A nanobody against a nucleotidyltransferase substrate binding protein

The binder covers a helical surface of its target, a nucleotidyltransferase substrate binding protein from Gammaproteobacteria. On this surface, aromatic rings and small hydroxyl-bearing side chains lie among acidic and basic ones.

Target sequence: MLYLNVEHLRRCMQTLDSSLTFYRKAEPDSIDQEVFRNAIIKSYELTQETAFKLLKKALKAYGHGGKKLESIPIKTFCAWLLIMT

Starting binder, a 121-residue nanobody: QVQLVESGGGLVQAGGSLRLSCAASGFTLADSNPYWYRQAPGKEREWVAAISAGGDFIRYADSVKGRFTISRDNAKNTVYLQMNSLKPEDTAVYYCNVDDRLLFRLLKDYWGQGTQVTVSA

Folding the sequences together gives this model.
């Protein structure tokens, strides 16, 4: 049985969403705007990384090797996930 | 249906305290980024305080720093604004607001009807 824990991904996406909201409303050229811009960048990177790790784990459980998964373009990877689910 | 209802306003003497509440229904407040705004007669609405989902960010307008505290109680689906050391300049209608969220795509810009705070000299 496949088990996927998505709570870390949810938190990353939540932080990204909050960072975007606070960035949009921060004073232009303020220290806070810079803080939120950096939080957007970091949260985006973590969200991508976490999502990819989950997708690779799911595809590996359905018989796809990790090395083969790493050579597959993101668009193809997402298409496989849609087919498998 | 999404609804925000403010309460806790009233008349208070300068130096006093009030606690405003914003009760949410129709969505989970814990996943949102609630904001407090206020509008004095004849003035534009101004931002007062905000708290992010998860509590990563808490921010205050310079005019209220050290006197006001935003918090939330997710079990009651409610956000609060504790207002201490109130001044006549704090007299306004106070509104809570929840922005549209990227992940959950709620209706844009939910606003309550507001609660009046009047601070007498």
């Amino acid at each position: 049985m496949l088990y996927l824990n998505v709570e870390h991904l949810r938190r990353c996406m939540q932080t990204l969403d909050s960072s975007l909201t606070f960035y949009r409303k921060a004073e232009p050229d303020s220290i806070d705007q810079e803080v939120f811009r950096n939080a957007i960048i970091k949260s985006y990177e973590l969200t991508q990384e976490t999502a990819f790790k989950l997708l690779k784990k799911a595809l590996k459980a359905y018989g796809h090797g990790g090395k083969k998964l790493e050579s597959i373009p993101i668009k193809t990877f997402c298409a496989w996930l849609l087919i498998m689910t | 249906q999404v609804q925000l209802v403010e309460s806790g306003g009233g008349l208070v003497q300068a130096g006093g305290s009030l606690r405003l509440s914003c009760a949410a229904s129709g969505f989970t407040l814990a996943d949102s980024n609630p904001y407090w705004y206020r509008q004095a007669p004849g003035k534009e609405r101004e931002w007062v305080a905000a708290i992010s989902a998860g509590g990563d960010f808490i921010r205050y307008a310079d005019s209220v720093k050290g006197r006001f505290t935003i918090s939330r109680d997710n079990a009651k689906n409610t956000v609060y604004l504790q207002m201490n050391s109130l001044k006549p300049e704090d007299t306004a209608v106070y509104y809570c607001n929840v922005d549209d969220r990227l992940l959950f795509r709620l209706l844009k810009d939910y606003w309550g009807q507001g609660t009046q705070v009047t601070v007498s000299a």

Residues are numbered sequentially along each chain, not by an antibody scheme. All structures and effects on binding are computed from a model of the interface, not measured. Each mutant is built on and compared with the current lead, initially the starting design.

The binder's Leu102, in CDR3, hydrogen-bonds through its backbone to target Asp17. Is the target predicted to be bound less tightly after Leu102Lys?

Prediction: Yes, far less tightly. The mutant cannot be placed reliably on the target, so no contacts explain the loss. A nearby acid is apparently not enough to make lysine welcome.

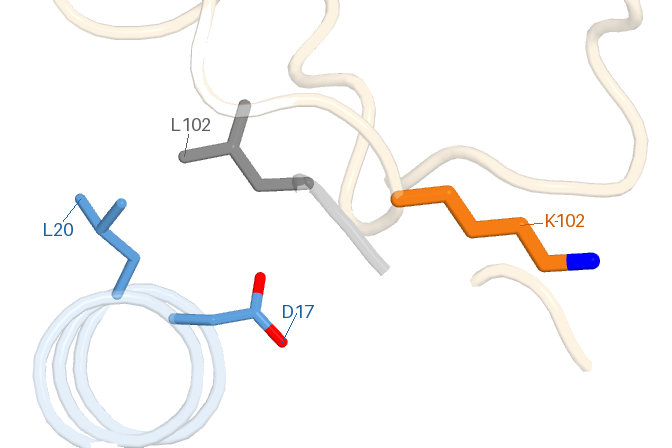
Leu102Lys, with the old side chain in gray, the new one in orange, and target Asp17 and Leu20 in blue. Here and below, any dashes link polar atoms that lie close in one sampled model; the text follows the consensus of the predictions, so the two can differ.

In CDR2, binder Arg59 lies against target Phe22, Asp32 and Phe36, forming a salt bridge with the aspartate. Does Arg59Asp weaken the modelled interaction?

Prediction: Yes, it weakens it greatly, and no dependable binding arrangement emerges. Reversing the charge probably turns attraction to target Asp32 into repulsion, while the shorter side chain would cover less of the rings.

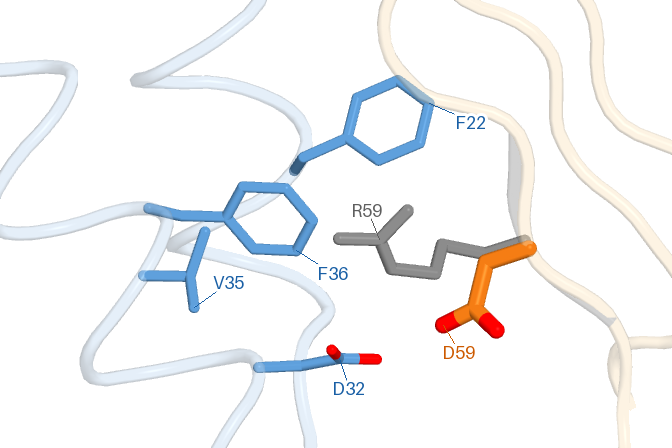
Arg59Asp laid onto the earlier design's pose, with target Phe22, Asp32, Val35 and Phe36.

The binder's Tyr35, in CDR1, rests against target Thr21, Phe22 and Lys25. May I ask whether Tyr35His reduces the binder's predicted hold?

Prediction: Yes, the hold is much reduced, and the binder's position becomes uncertain. Histidine's smaller, more polar ring may fill this space poorly.

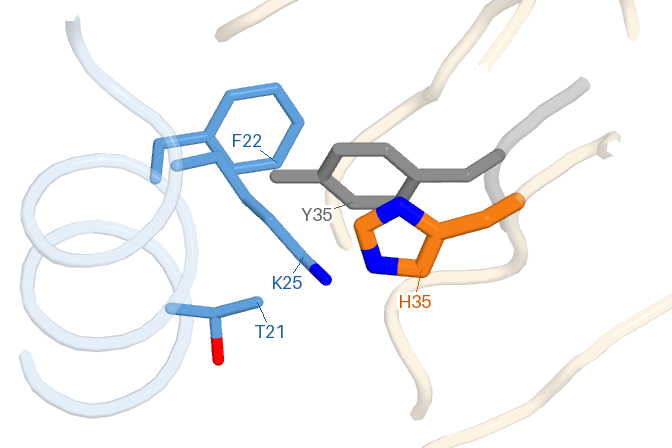
Tyr35His beside target Thr21, Phe22 and Lys25.

Binder Asp31 in CDR1 forms a salt bridge with target Arg10, while binder Gly54 in CDR2 only grazes target Gln14. Where is Asp31Leu/Gly54Tyr expected to land relative to the current lead?

Prediction: Far below it, without a trustworthy model of the complex. Removing the charge or adding a bulky ring could each be responsible, and this mutant cannot separate them.

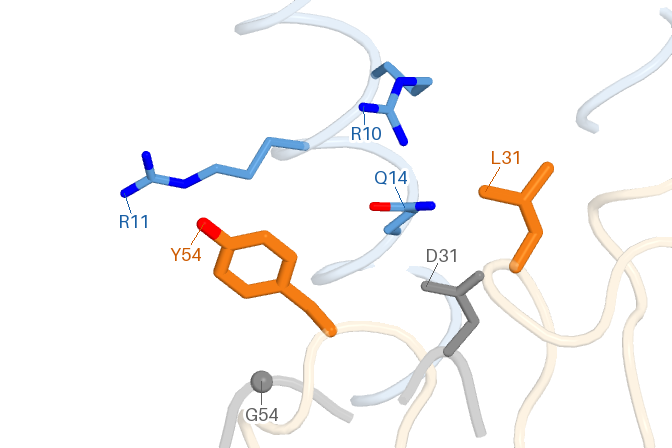
Asp31Leu/Gly54Tyr with target Arg10, Arg11 and Gln14.

The binder's Leu103, in CDR3, sits against target Met13 and Asp17. Will the target be bound less tightly in the model after Leu103Thr?

Prediction: Yes, much less tightly, and the binder finds no clear placement. Threonine is probably too short and polar to stand in for leucine beside the methionine.

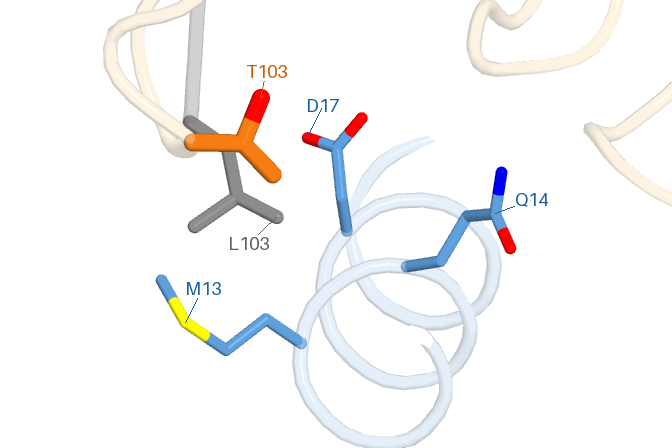
Leu103Thr with target Met13, Gln14 and Asp17.

Binder Ile51 in CDR2 just brushes target Phe22, and binder Arg101 in CDR3 lies against target Asp17 in a salt bridge. Does Ile51Pro/Arg101Gly weaken the computed interaction?

Prediction: Yes, severely, leaving the binding geometry unresolved. Proline may distort the strand entering the CDR2 loop, and glycine gives up the charge pairing, but neither replacement can be blamed individually.

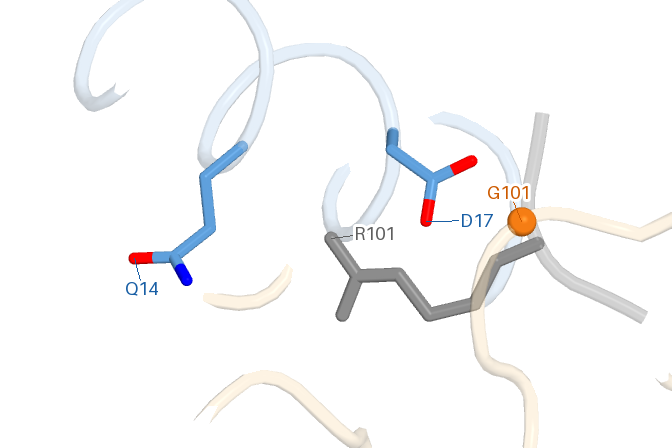
Arg101Gly laid onto the earlier design's pose, with target Gln14 and Asp17.

The binder's Asn33, in CDR1, touches target Ser18 and Phe22 and hydrogen-bonds to the serine. If you don't mind my asking, does Asn33His reduce the expected hold on the target?

Prediction: Yes, the hold is reduced. Histidine hydrogen-bonds to target Asp17 and also touches Ser18 and Thr21, and the backbone of binder Ala53 gains a bond to that serine. However, target Asp17 loses its salt bridge with binder Arg101 and its bond to the backbone of binder Leu102. The larger ring seems to make its contacts at the expense of CDR3.

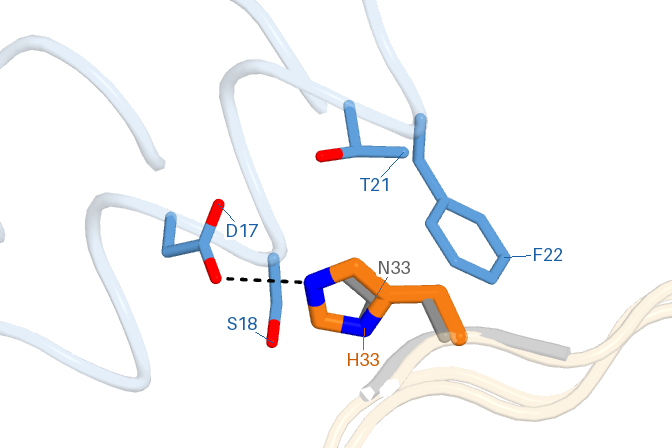
Asn33His among target Asp17, Ser18, Thr21 and Phe22.

Binder Gly54 scarcely reaches target Gln14, and binder Leu103 meets target Met13 and Asp17. Where does Gly54Leu/Leu103Ile land in predicted binding relative to the current lead?

Prediction: Above it, and both replacements are carried forward. Leu54 lies against target Arg11 and Gln14, while Ile103 keeps its predecessor's partners. Binder Asn33 gains a hydrogen bond to target Asp17 and binder Phe57 reaches target Thr15, though binder Ala53 loses contact with target Gln14. The gain plausibly comes from covering more surface while keeping position 103 hydrophobic, but neither replacement is tested alone.

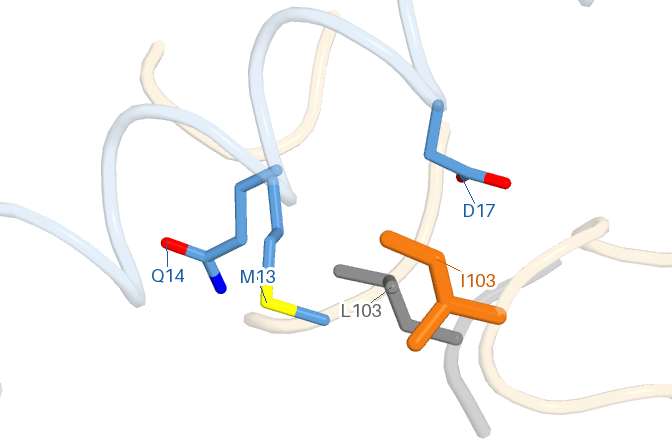
Leu103Ile with target Met13, Gln14 and Asp17.

Binder Asn33 now hydrogen-bonds to target Asp17 and Ser18 and touches Phe22. Is the target expected to be bound less tightly after Asn33Asp?

Prediction: No, more tightly, and this mutant becomes the current lead. Aspartate hydrogen-bonds to target Ser18 and Thr21 and stays against Phe22. Hydrogen bonds also appear from the binder's framework Tyr37 to target Lys25 and from binder Arg101 to target Gln14, and the starting design's salt bridge between binder Asp31 and target Arg10 shows up again. A carboxylate of nearly asparagine's shape probably suits the serine and threonine hydroxyls because it accepts hydrogen bonds well.

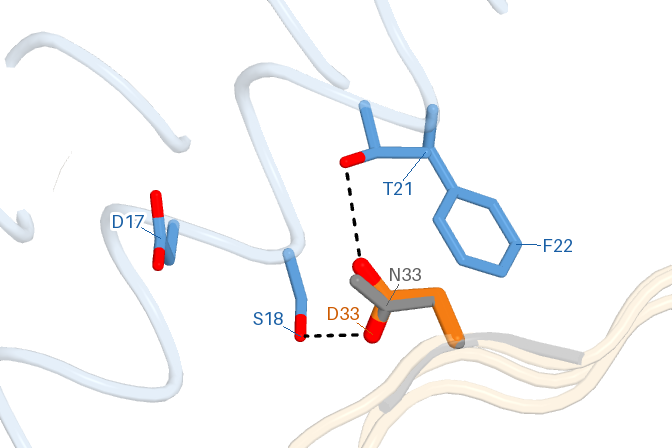
Asn33Asp among target Asp17, Ser18, Thr21 and Phe22.

Target Phe22 is touched by binder Ala50 in CDR2 and by binder Tyr35, which also meets target Thr21 and Lys25. Does Tyr35Ala/Ala50Phe weaken the predicted interaction?

Prediction: Yes, greatly, and no credible complex results. A ring at position 50 apparently cannot replace the one at 35. A cavity, crowding or both could be the cause.

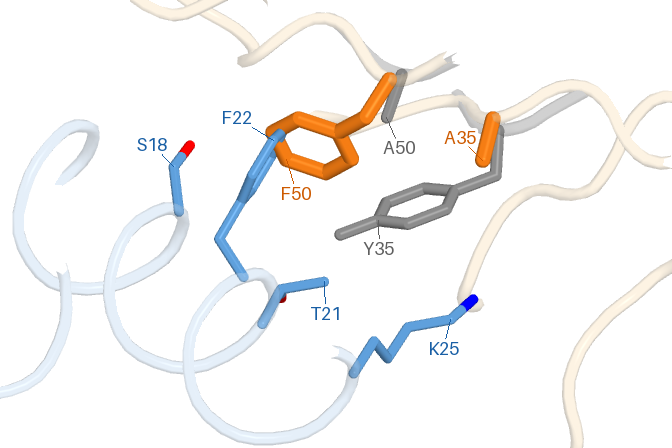
Tyr35Ala/Ala50Phe laid onto the earlier design's pose, with target Ser18, Thr21, Phe22 and Lys25.

The binder's Phe57, in CDR2, nestles among target Thr15, Ser18, Ser19, Phe22, Phe36 and Ala39, while binder Arg59 covers the same phenylalanines and pairs with target Asp32. Might I ask whether Phe57Met/Arg59Phe reduces the modelled hold?

Prediction: Yes, the hold is greatly reduced. Met57 keeps only target Thr15, Ser18 and Phe22, and Phe59 meets the rings without a salt bridge. Binder Asp33 loses target Thr21 and binder Ile103 loses target Met13, although binder Arg101 gains a bond to the backbone of target Gln14. Sparser packing and the missing charge may both contribute.

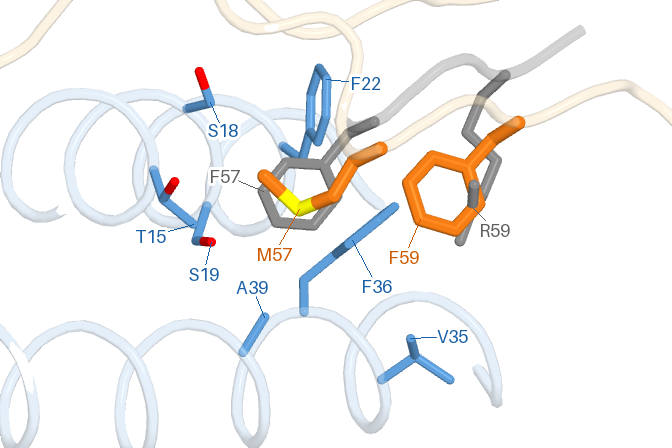
Phe57Met/Arg59Phe with target residues including Thr15, Ser18, Phe22 and Phe36.

Binder Asp33 hydrogen-bonds to target Ser18 and Thr21 and touches Phe22. Where is Asp33His computed to land relative to the current lead?

Prediction: Far below it, with the binder's placement in doubt. As when it replaces asparagine, histidine is probably too bulky, and here it also removes the carboxylate.

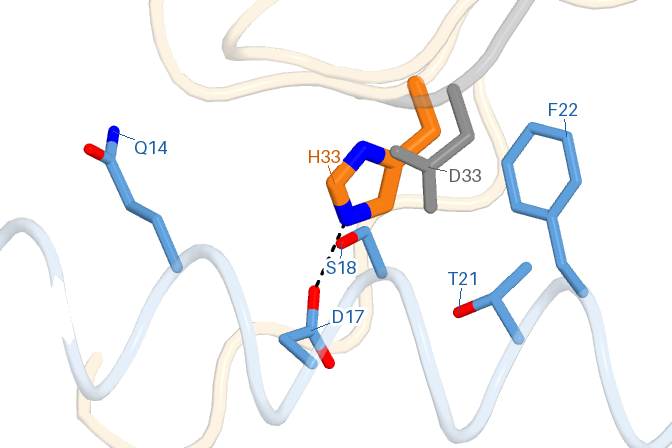
Asp33His with target Gln14, Asp17, Ser18, Thr21 and Phe22.

In the current lead, binder Leu102 touches target Leu20 as well as bonding through its backbone to Asp17. Will predicted binding be less tight after Leu102Arg?

Prediction: Yes, less tight. Arginine forms a salt bridge with target Asp17 but gives up the backbone bond and the leucine contact. Salt bridges from binder Asp31 to target Arg10 and from binder Asp99 to target Lys25 disappear, and binder Arg59 fits less closely against target Asp32. Together with the lysine mutant, this suggests that a long, positively charged side chain here unsettles the wider interface.

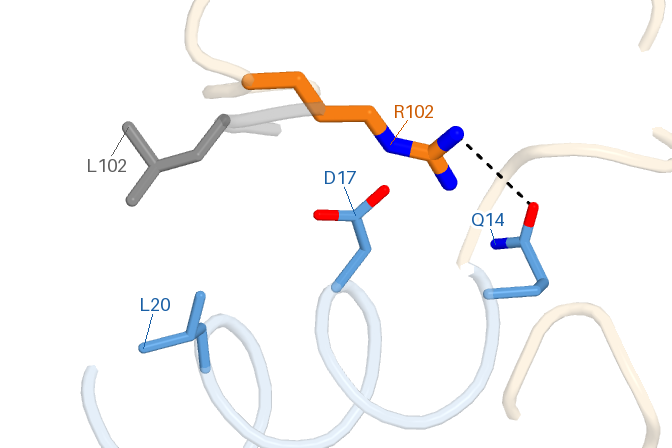
Leu102Arg with target Gln14, Asp17 and Leu20.

The binder's Asp56, in CDR2, hydrogen-bonds to target Thr15. Does Asp56His weaken the computed interaction?

Prediction: No, it is essentially unaffected, and the current lead keeps aspartate. Histidine preserves the hydrogen bond and leans on the threonine, while binder Phe57 loses touch with target Ala39. Hydrogen bonding may matter more than charge at this position.

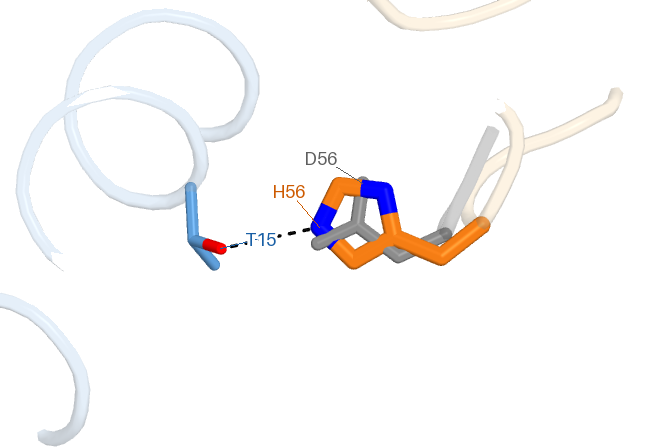
Asp56His beside target Thr15.

Binder Asp33 bonds to target Ser18 and Thr21, and binder Phe57 occupies the patch around target Ser19, Phe22 and Phe36. Forgive my asking, but does Asp33Thr/Phe57Tyr reduce the predicted hold?

Prediction: Yes, sharply, and the model settles on no convincing arrangement. Threonine is uncharged and branches near the backbone, while tyrosine adds a hydroxyl. This mutant alone cannot show which matters.

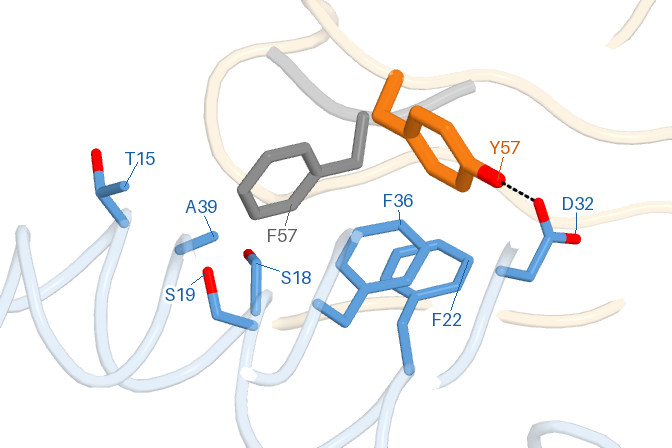
Phe57Tyr with target residues including Ser18, Ser19, Phe22, Asp32 and Phe36.

The ring of binder Phe57 spans target Thr15, Ser18, Ser19, Phe22, Phe36 and Ala39. Where is Phe57Tyr alone predicted to land relative to the current lead?

Prediction: On par, and phenylalanine is retained. Tyrosine keeps these contacts apart from target Ala39 and adds a hydrogen bond to target Ser19. Either ring seems to fit, which points to Asp33Thr, alone or in combination, as the source of the preceding loss.

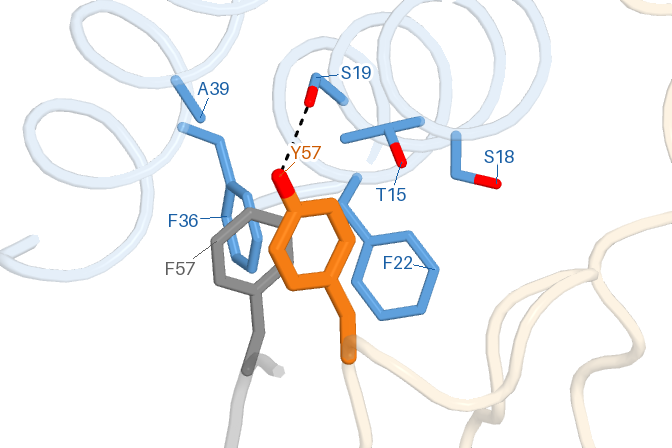
Phe57Tyr with target Thr15, Ser18, Ser19, Phe22, Phe36 and Ala39.

Binder Asp33 lies against target Ser18, Thr21 and Phe22, hydrogen-bonding to the serine and threonine. Is the target expected to be bound less tightly after Asp33Gly?

Prediction: Yes, far less tightly, with no reliable binding mode. Glycine has no side chain to make those bonds and may loosen the loop, so avoiding bulk appears insufficient here.

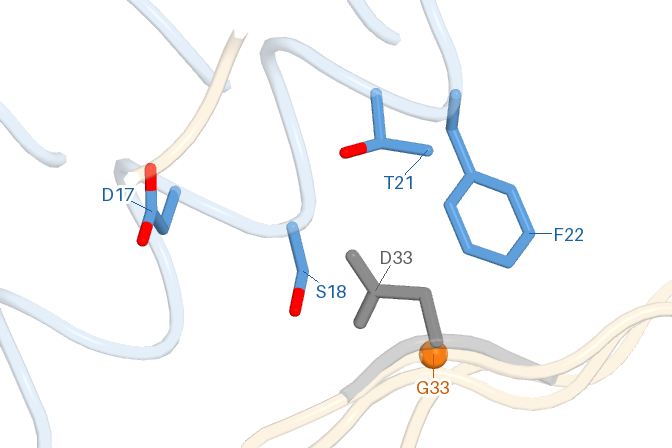
Asp33Gly laid onto the earlier design's pose, with target Asp17, Ser18, Thr21 and Phe22.

The best design overall carries Asn33Asp/Gly54Leu/Leu103Ile. It is predicted to bind far better than the starting design, and its interface is modelled with confidence.

Final sequence: QVQLVESGGGLVQAGGSLRLSCAASGFTLADSDPYWYRQAPGKEREWVAAISALGDFIRYADSVKGRFTISRDNAKNTVYLQMNSLKPEDTAVYYCNVDDRLIFRLLKDYWGQGTQVTVSA

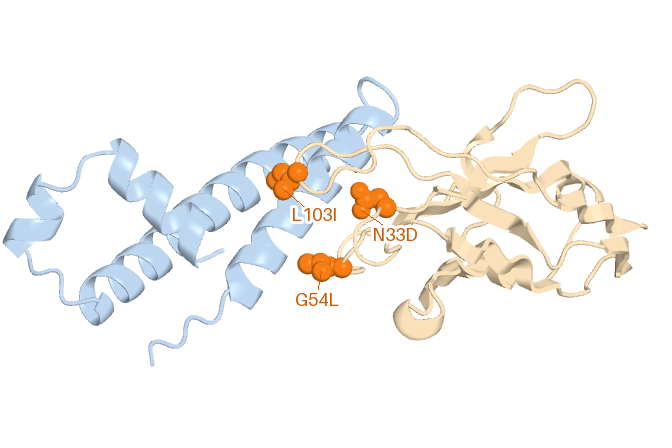
The whole final complex, with the target in pale blue, the binder in pale orange, and the side chains that differ from the start as orange spheres.

At the centre of this site, the predictions favor a short hydrogen-bond acceptor at binder position 33, preferably aspartate, facing target Ser18 and Thr21. Around target Phe22 and Phe36, they favor a binder with tyrosine at 35, phenylalanine or tyrosine at 57, and arginine at 59, which also pairs with target Asp32. Binder position 56 accepts either aspartate or histidine.

The favored binder also places hydrophobic Leu102 and Ile103 against target Leu20 and Met13, respectively, and Leu54 against target Arg11 and Gln14, although the replacements at 54 and 103 are supported only as a pair. Target Asp17 is held by binder Arg101 and the backbone of binder residues 102 to 104. Binder Asp31 pairs with target Arg10, and the untested binder Asp99 with target Arg24 and Lys25.

In the binder, the predictions disfavor histidine, glycine and probably threonine at 33, histidine at 35, charge reversal at 59, lysine or arginine at 102, and threonine at 103. They favor new contacts that leave the surrounding network largely intact, since an added salt bridge or hydrogen bond can come with greater losses elsewhere.